Editing an antibody against a Peptoniphilaceae antitoxin

The target is a ribbon-helix-helix domain protein from Peptoniphilaceae, the antitoxin component of a toxin-antitoxin system.

Target sequence: MDKEKTIDIIAKDMSISKEDAQRMYENIGSFSDILKKAVVGYFNGERKNYSYKGVSIKDIMEKENASYLNAIFSMDLLMKNPEILQFYDKFTFKKDRVIGKND

Starting antibody Fv, with each chain numbered sequentially: VH: EVQLVESGGGLVQPGGSLRLSCAASGFTVSDAFIHWVRQAPGKGLEWVASINTNKDLISYADSVKGRFTISADTSKNTAYLQMNSLRAEDTAVYYCARFRLERGSFGIRFLLRGFDYWGQGTLVTVSS VL: DIQMTQSPSSLSASVGDRVTITCRASQSIYNFLAWYQQKPGKAPKLLIYSASKLQSGVPSRFSGSRSGTDFTLTISSLQPEDFATYYCQQILQIPRTFGQGTKVEIK

This is the structural model for those sequences.
Amino acid sequence: MDKEKTIDIIAKDMSISKEDAQRMYENIGSFSDILKKAVVGYFNGERKNYSYKGVSIKDIMEKENASYLNAIFSMDLLMKNPEILQFYDKFTFKKDRVIGKND
Amino acid sequence: EVQLVESGGGLVQPGGSLRLSCAASGFTVSDAFIHWVRQAPGKGLEWVASINTNKDLISYADSVKGRFTISADTSKNTAYLQMNSLRAEDTAVYYCARFRLERGSFGIRFLLRGFDYWGQGTLVTVSS
Amino acid sequence: DIQMTQSPSSLSASVGDRVTITCRASQSIYNFLAWYQQKPGKAPKLLIYSASKLQSGVPSRFSGSRSGTDFTLTISSLQPEDFATYYCQQILQIPRTFGQGTKVEIK
Repeated sequence: MDKEKTIDIIAKDMSISKEDAQRMYENIGSFSDILKKAVVGYFNGERKNYSYKGVSIKDIMEKENASYLNAIFSMDLLMKNPEILQFYDKFTFKKDRVIGKND
Repeated sequence: EVQLVESGGGLVQPGGSLRLSCAASGFTVSDAFIHWVRQAPGKGLEWVASINTNKDLISYADSVKGRFTISADTSKNTAYLQMNSLRAEDTAVYYCARFRLERGSFGIRFLLRGFDYWGQGTLVTVSS
Repeated sequence: DIQMTQSPSSLSASVGDRVTITCRASQSIYNFLAWYQQKPGKAPKLLIYSASKLQSGVPSRFSGSRSGTDFTLTISSLQPEDFATYYCQQILQIPRTFGQGTKVEIK
């Protein structure tokens, strides 16, 4: 899929300007291998639920009311800023994390 | 009014230790990311360490890993930087600063606002 | 780690001059770039975040822009209180990295 069409899809999916979508497109090159696979899969019609430190793409979609594609970009930020995990520690992400549990 | 006040700086021999304090007011440290940023005399800014008061969210610059420990005491609304095995190159003004991370709008779900409040700094001199 | 290359290291200017400072990131950082002002003996002060958004209380003569990985701080008409050192910082990821600074001096 060519660059311009990819940028148009990003802009429409995220309801952002074409200029902002181009900035997001440029950052895909810095994604982890998992997130690059997620992007390729998205454009091939796939919606695989990749995870990082107990937070999945589906968790982000539900928590942030985000599209699958937007959740991929949000997960890139999470992977680069582990401090974002604080927003997810209060909710059940995966079976190995329990929301609201007190020791 | 948001304020950050560093204390604990001073003169120390190489290999010595110091503990810096960052007393916060006008916000709760548990709701924020507190960072230490240092500036050697006549030099630029270097990030040192960060803590969110969630104990799982601590990070260090490579230059200080294993020697410095960042911590916080929410009952005193204070963050700390324990500095051990000090070297001459650790000589700097040490600032604590609040990093703002908010939920964003359109496109990116998180707004990274940078260091919006800084303390006045405390000088650490490591010299024989 | 993301390296921030800032230029020039210093410049001399007169009150009323237009001043431009540039910063290049070693990789894409989206628009997550902050600019700080620091006066001698003082802590840095946040001027701009997200490459172009002014922090509250910052005069409109300050502006920021982005082209790819190149970022620019512009002071449209330099005032006496603007003589300071300016730093860029990538705010995308840890470790948080700064440019080496640009000292703006009176001519």

Every structure and change in binding described here is a computed prediction, not a measurement.

Round 1. Should heavy-chain R109L be avoided? Result: not necessarily; it is predicted to be neutral, and the starting design remains the running best. In CDR-H3, Arg109 rests against target Glu64 and Ala66 and hydrogen-bonds to the backbone of target Asn65. Leucine loses that bond but keeps the packing and extends it to target Asn70 and Ser74, which may even out the trade.

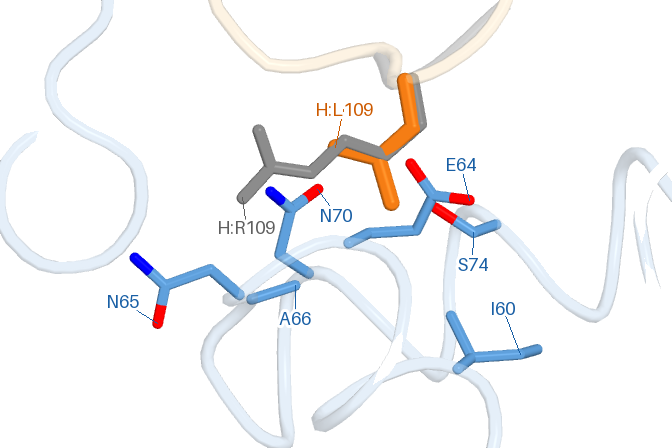
Heavy-chain R109L, with the old side chain in gray, the new one in orange, and target residues including Glu64, Asn65 and Ala66 in blue. Each close-up shows one of several predicted models, with close polar atoms joined by dashes; the text follows the consensus of the predictions, so the two can differ.

Round 2. How does binding shift, if at all, with light-chain Q93T? Result: it shows no clear predicted shift, so the edit is left behind. Glutamine and threonine at this CDR-L3 position both lie against target Lys80, suggesting that the contact does not need the longer side chain.

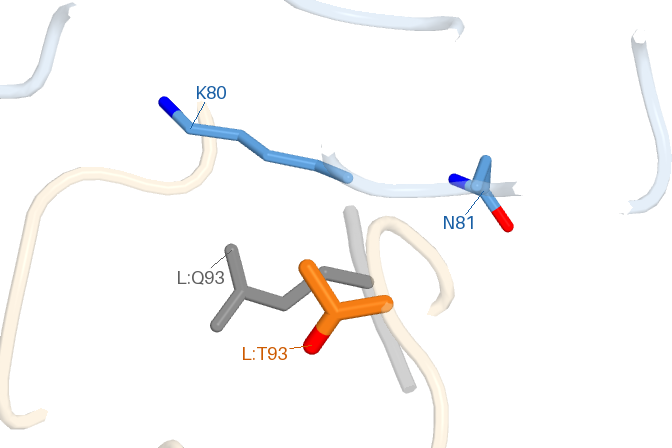
Light-chain Q93T beside target Lys80 and Asn81.

Round 3. Is heavy-chain R103W positive, negative or null for affinity? Result: negative, the prediction says, and arginine stays. Arg103 in CDR-H3 forms a salt bridge with target Glu64 and leans on target Phe87. Tryptophan is bulky and uncharged, so losing the salt bridge is a plausible cause, but the variant cannot be placed reliably enough to read its contacts.

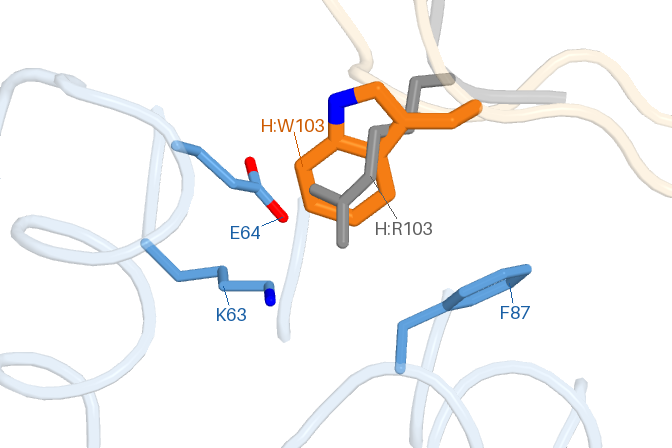
Heavy-chain R103W with target Lys63, Glu64 and Phe87.

Round 4. Should light-chain R96F be considered a gain-of-binding variant? Result: no, it is expected to lose binding and is dropped. Arg96 in CDR-L3 hydrogen-bonds to target Asn81 and pairs its charge with target Glu83. A phenylalanine side chain can do neither, and no dependable bound arrangement emerges for the variant.

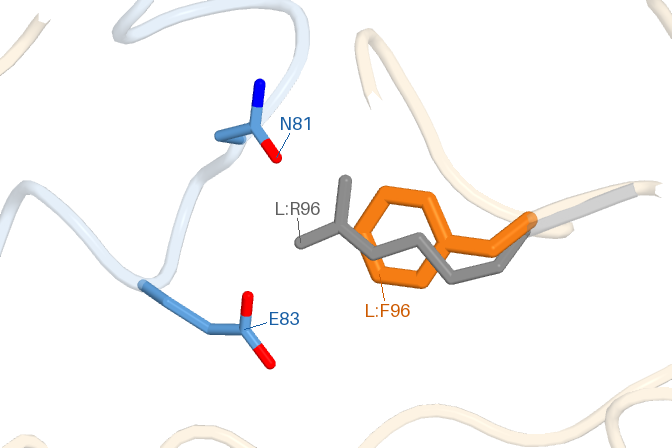
Light-chain R96F, overlaid on the earlier design's pose, near target Asn81 and Glu83.

Round 5. Should light-chain R96Q be avoided? Result: yes, predicted binding drops, and Arg96 is retained. Glutamine can donate hydrogen bonds, but it is shorter than arginine and has no charge to offer target Glu83. Its placement is again uncertain. Taken together, the two replacements suggest that this site needs arginine's charge or reach.

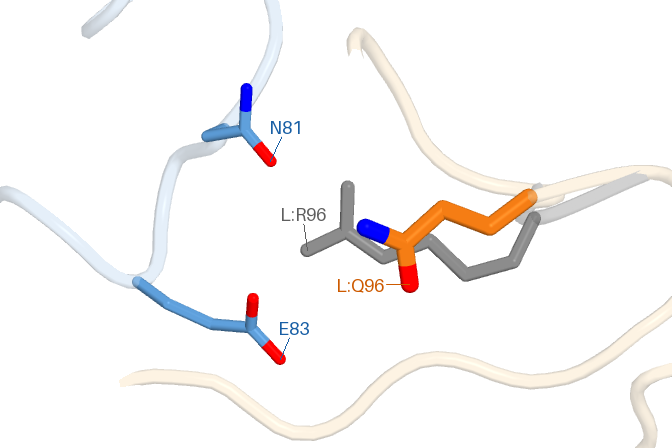
Light-chain R96Q, overlaid on the earlier design's pose, near target Asn81 and Glu83.

Round 6. Which way does binding move, if at all, with light-chain L92Y? Result: it moves sharply upward in the prediction, and this becomes the running best. Leu92 in CDR-L3 touches target Lys80 and uses its backbone to hydrogen-bond with target Asn81. Tyrosine keeps both contacts, reaches target Leu77, and adds hydrogen bonds to target Asn27 and Lys80. A ring tipped with a hydroxyl seems well suited to this partly greasy, partly polar patch. Elsewhere, light-chain Arg66 switches its salt bridge from target Glu26 to Asp20.

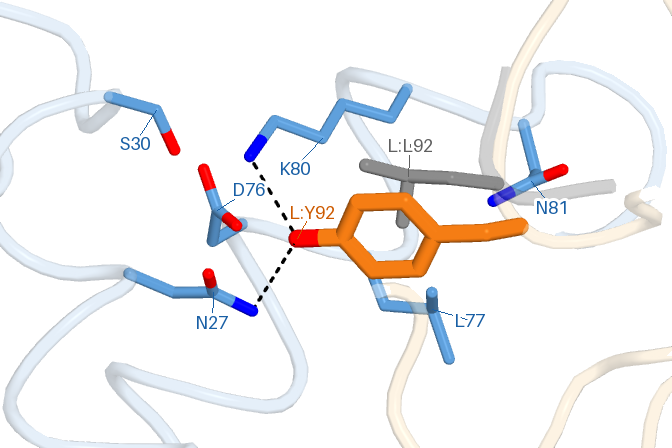
Light-chain L92Y among target residues including Asn27, Leu77, Lys80 and Asn81.

Round 7. Does heavy-chain K55T+R109H rate as positive, negative or null for affinity? Result: negative, as modelled, so the pair is set aside. In CDR-H2, Lys55 hydrogen-bonds to the backbone of target Tyr88, whereas threonine sits against target Gln86. In CDR-H3, Arg109 bonds to the backbone of target Glu64 and Asn65, whereas histidine only grazes target Asn70. Unlike the earlier leucine, histidine also gives up the packing on target Glu64 and Ala66. That may matter, but the two edits cannot be judged separately.

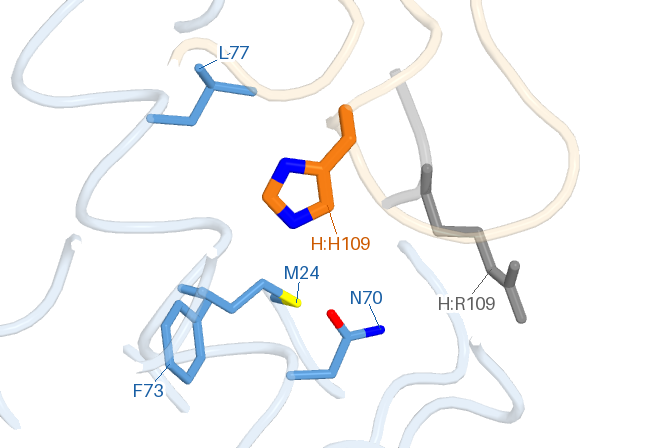
Heavy-chain R109H, with the old binder overlaid on the new pose, and target Met24, Asn70, Phe73 and Leu77.

Round 8. Does heavy-chain L101V count as a gain-of-binding variant? Result: yes, it gains predicted binding and joins light-chain L92Y in the running best. Both side chains at this CDR-H3 site touch target Glu83, Ile84, Gln86 and Phe87, so local contacts do not explain the gain. The smaller valine may let the antibody settle differently, since new hydrogen bonds link light-chain Ser28 to target Asn27 and light-chain Tyr92 to target Ser30.

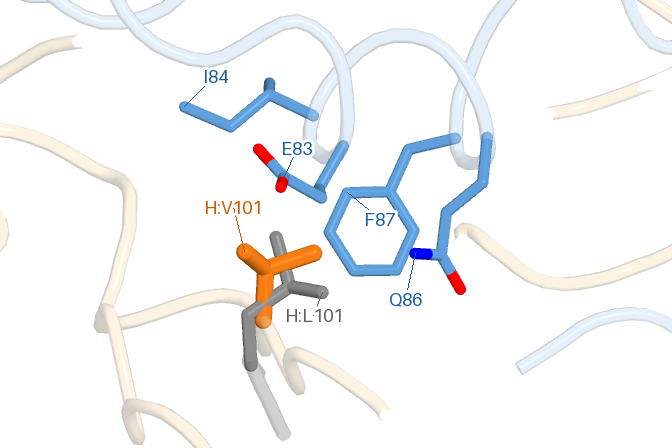
Heavy-chain L101V with target Glu83, Ile84, Gln86 and Phe87.

Round 9. Is heavy-chain G107P an edit to avoid? Result: yes, computed binding falls, and glycine stays. Proline preserves this CDR-H3 residue's backbone hydrogen bond to target Asn70 and adds contact with target Met14 and Ile16. However, heavy-chain Val101 loses touch with target Ile84 and Gln86. Proline restricts the backbone, so the loop may depend on a shape that glycine adopts more easily.

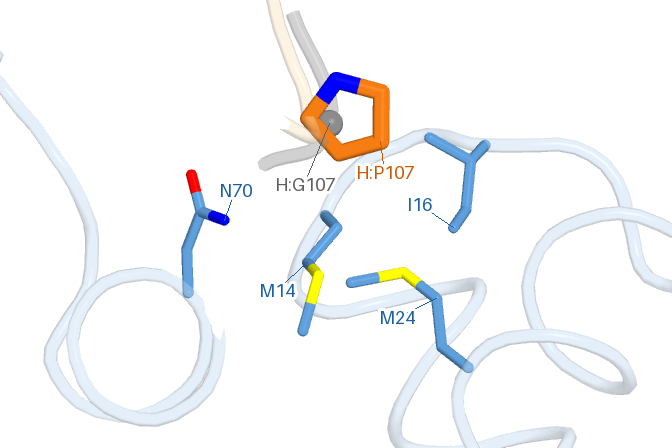
Heavy-chain G107P with target Met14, Ile16, Met24 and Asn70.

Round 10. How does binding shift, if at all, with heavy-chain D56G+F110Y? Result: it shifts steeply downward in the prediction, and neither edit is kept. Asp56 in CDR-H2 has no consistent partner here, and glycine merely brushes target Phe93 and Val98. Phe110 in CDR-H3 nestles among target Glu64, Ser74, Ile84, Phe87 and Tyr88; tyrosine stays in that pocket and hydrogen-bonds to target Glu64 and Tyr88. Burying the hydroxyl may cost more than those bonds return, or glycine may loosen CDR-H2. The contacts do not settle which.

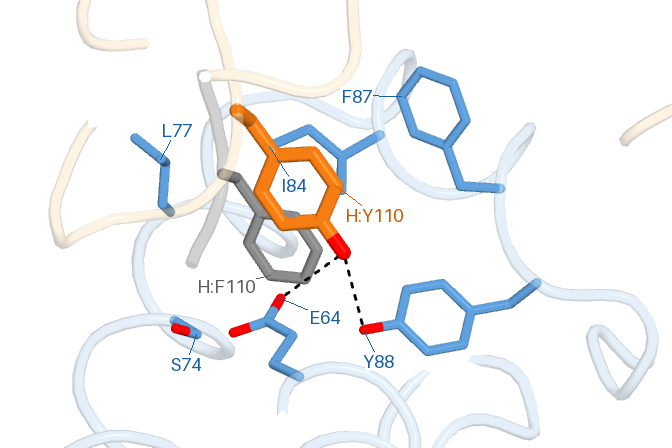
Heavy-chain F110Y among target residues including Glu64, Ile84, Phe87 and Tyr88.

Round 11. Is heavy-chain K55L+L57V positive, negative or null for affinity? Result: strongly negative, by prediction, so the running best stands. In CDR-H2, Leu55 keeps lysine's contact with target Leu85 and adds target Gln86, while position 57 trades target Lys53 for Pro82. Over in CDR-H3, Val101 loses target Ile84 and Gln86, and Arg103 no longer packs against target Glu64. These distant losses may contribute, though they do not readily explain so large a drop.

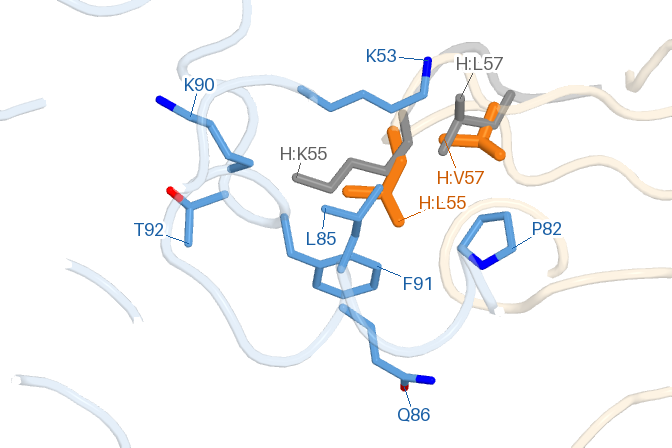
Heavy-chain K55L+L57V with target residues including Lys53, Pro82, Leu85 and Gln86.

Round 12. Should heavy-chain K55T+I108Y be considered a gain-of-binding variant? Result: yes, modelled binding improves, and both edits enter the running best. Thr55 exchanges lysine's contact with target Leu85 for target Gln86 and Phe91. In CDR-H3, Tyr108 keeps isoleucine's hydrophobic partners, target Met24, Phe73 and Leu77, while hydrogen-bonding to target Asn27 and, through its backbone, to target Ser74. The chemistry echoes light-chain Tyr92, but neither edit is tried alone, so the credit belongs to the pair.

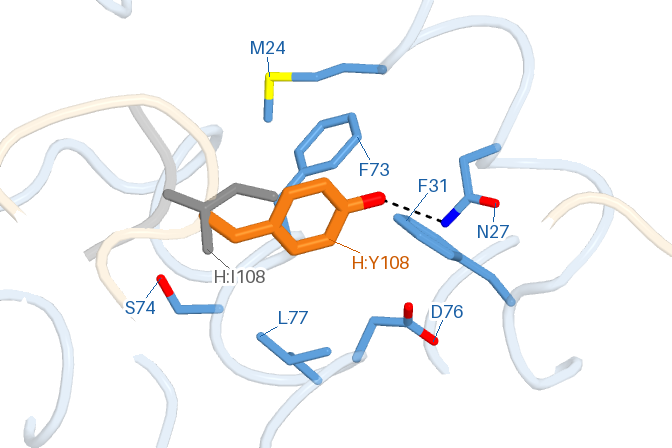
Heavy-chain I108Y among target residues including Met24, Asn27, Phe73, Ser74 and Leu77.

Round 13. Should light-chain Q27N be avoided? Result: not necessarily; expected binding is about the same, and glutamine stays. Gln27 in CDR-L1 hydrogen-bonds to target Ser30, while the shorter asparagine finds no lasting partner. That bond probably contributes little, perhaps because water can replace it.

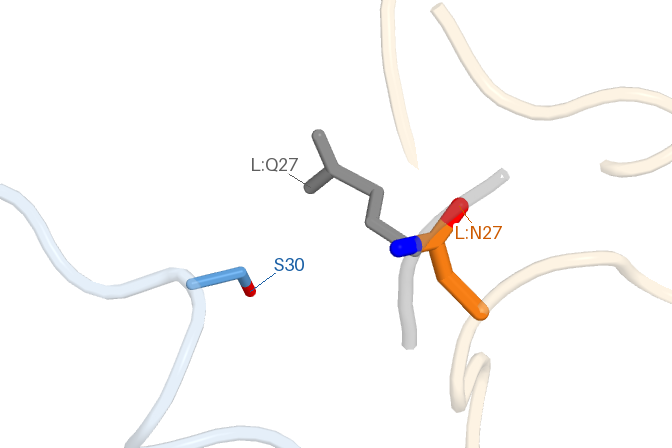
Light-chain Q27N beside target Ser30.

Round 14. What happens to binding, if anything, with heavy-chain F110H + light-chain Y30D? Result: it is predicted to fall a long way, and both edits are discarded. Heavy-chain Phe110 lies against target Glu64, Ile84 and Phe87, but histidine holds no stable contact. In CDR-L1, Tyr30 covers target Arg23, Met24 and Asn27; aspartate makes a salt bridge with that arginine and a hydrogen bond with the asparagine but leaves the methionine. Lost aromatic packing at either site, or both, may outweigh the new charge pair.

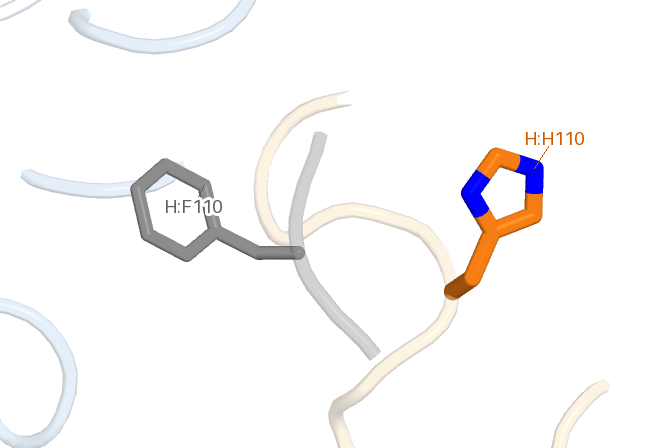
Heavy-chain F110H, with the old binder overlaid on the new pose and no target residue near enough to draw.

Round 15. Does heavy-chain D56E rate as positive, negative or null for affinity? Result: null, as computed, so aspartate remains. In the running best, Asp56 of CDR-H2 now forms a salt bridge with target Arg97. Glutamate preserves it and also touches target Ile99, suggesting that either acid fits here.

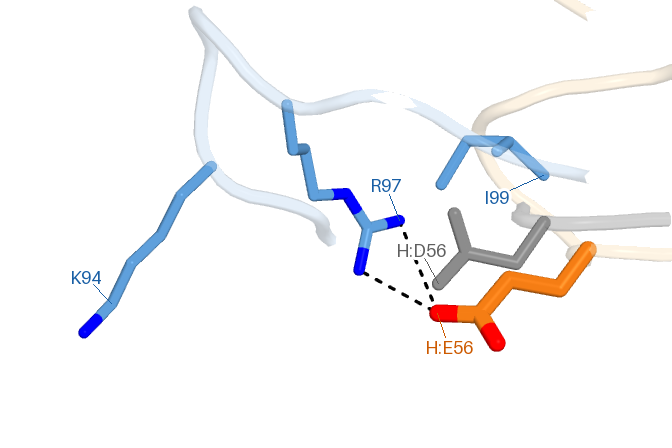
Heavy-chain D56E with target Lys94, Arg97 and Ile99.

The overall best is the design from round 12, carrying light-chain L92Y and heavy-chain K55T+L101V+I108Y. It is predicted to bind far better than the starting design, and its interface is modelled with confidence.

Final sequence: VH: EVQLVESGGGLVQPGGSLRLSCAASGFTVSDAFIHWVRQAPGKGLEWVASINTNTDLISYADSVKGRFTISADTSKNTAYLQMNSLRAEDTAVYYCARFRVERGSFGYRFLLRGFDYWGQGTLVTVSS VL: DIQMTQSPSSLSASVGDRVTITCRASQSIYNFLAWYQQKPGKAPKLLIYSASKLQSGVPSRFSGSRSGTDFTLTISSLQPEDFATYYCQQIYQIPRTFGQGTKVEIK

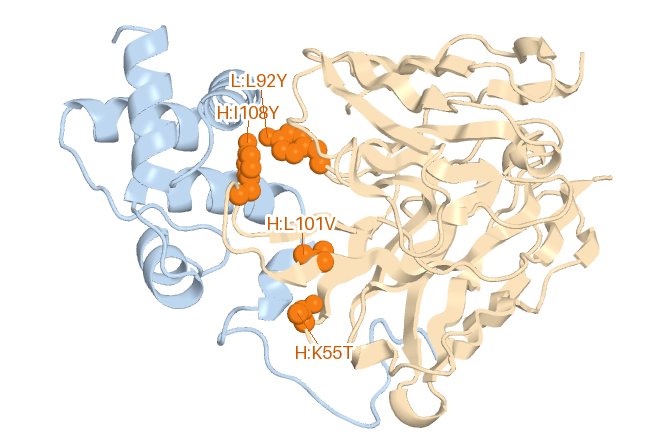
The whole final complex, with the target in pale blue, the antibody in pale orange, and side chains that differ from the start as orange spheres.

So what does this target want from a binder? The predictions favor aromatic side chains on its helices, with hydroxyls where a hydrophobic patch meets polar neighbors. Light-chain Tyr92, reaching target Asn27, Leu77 and Lys80, is the clearest case. Heavy-chain Tyr108 follows the same pattern, though it is favored only as tested, alongside heavy-chain Thr55. Around target Phe87, the predictions prefer valine to leucine at heavy-chain 101. They also favor keeping two salt bridges: light-chain Arg96 with target Glu83, and heavy-chain Arg103 with target Glu64.

There is predicted room for threonine at light-chain 93, asparagine at light-chain 27, glutamate at heavy-chain 56 and leucine at heavy-chain 109. The predictions argue against uncharged replacements for those two salt-bridging arginines, and against proline in place of heavy-chain Gly107. On the less direct evidence of paired edits, they also favor keeping heavy-chain Phe110 and light-chain Tyr30, and avoiding heavy-chain K55L+L57V and K55T+R109H.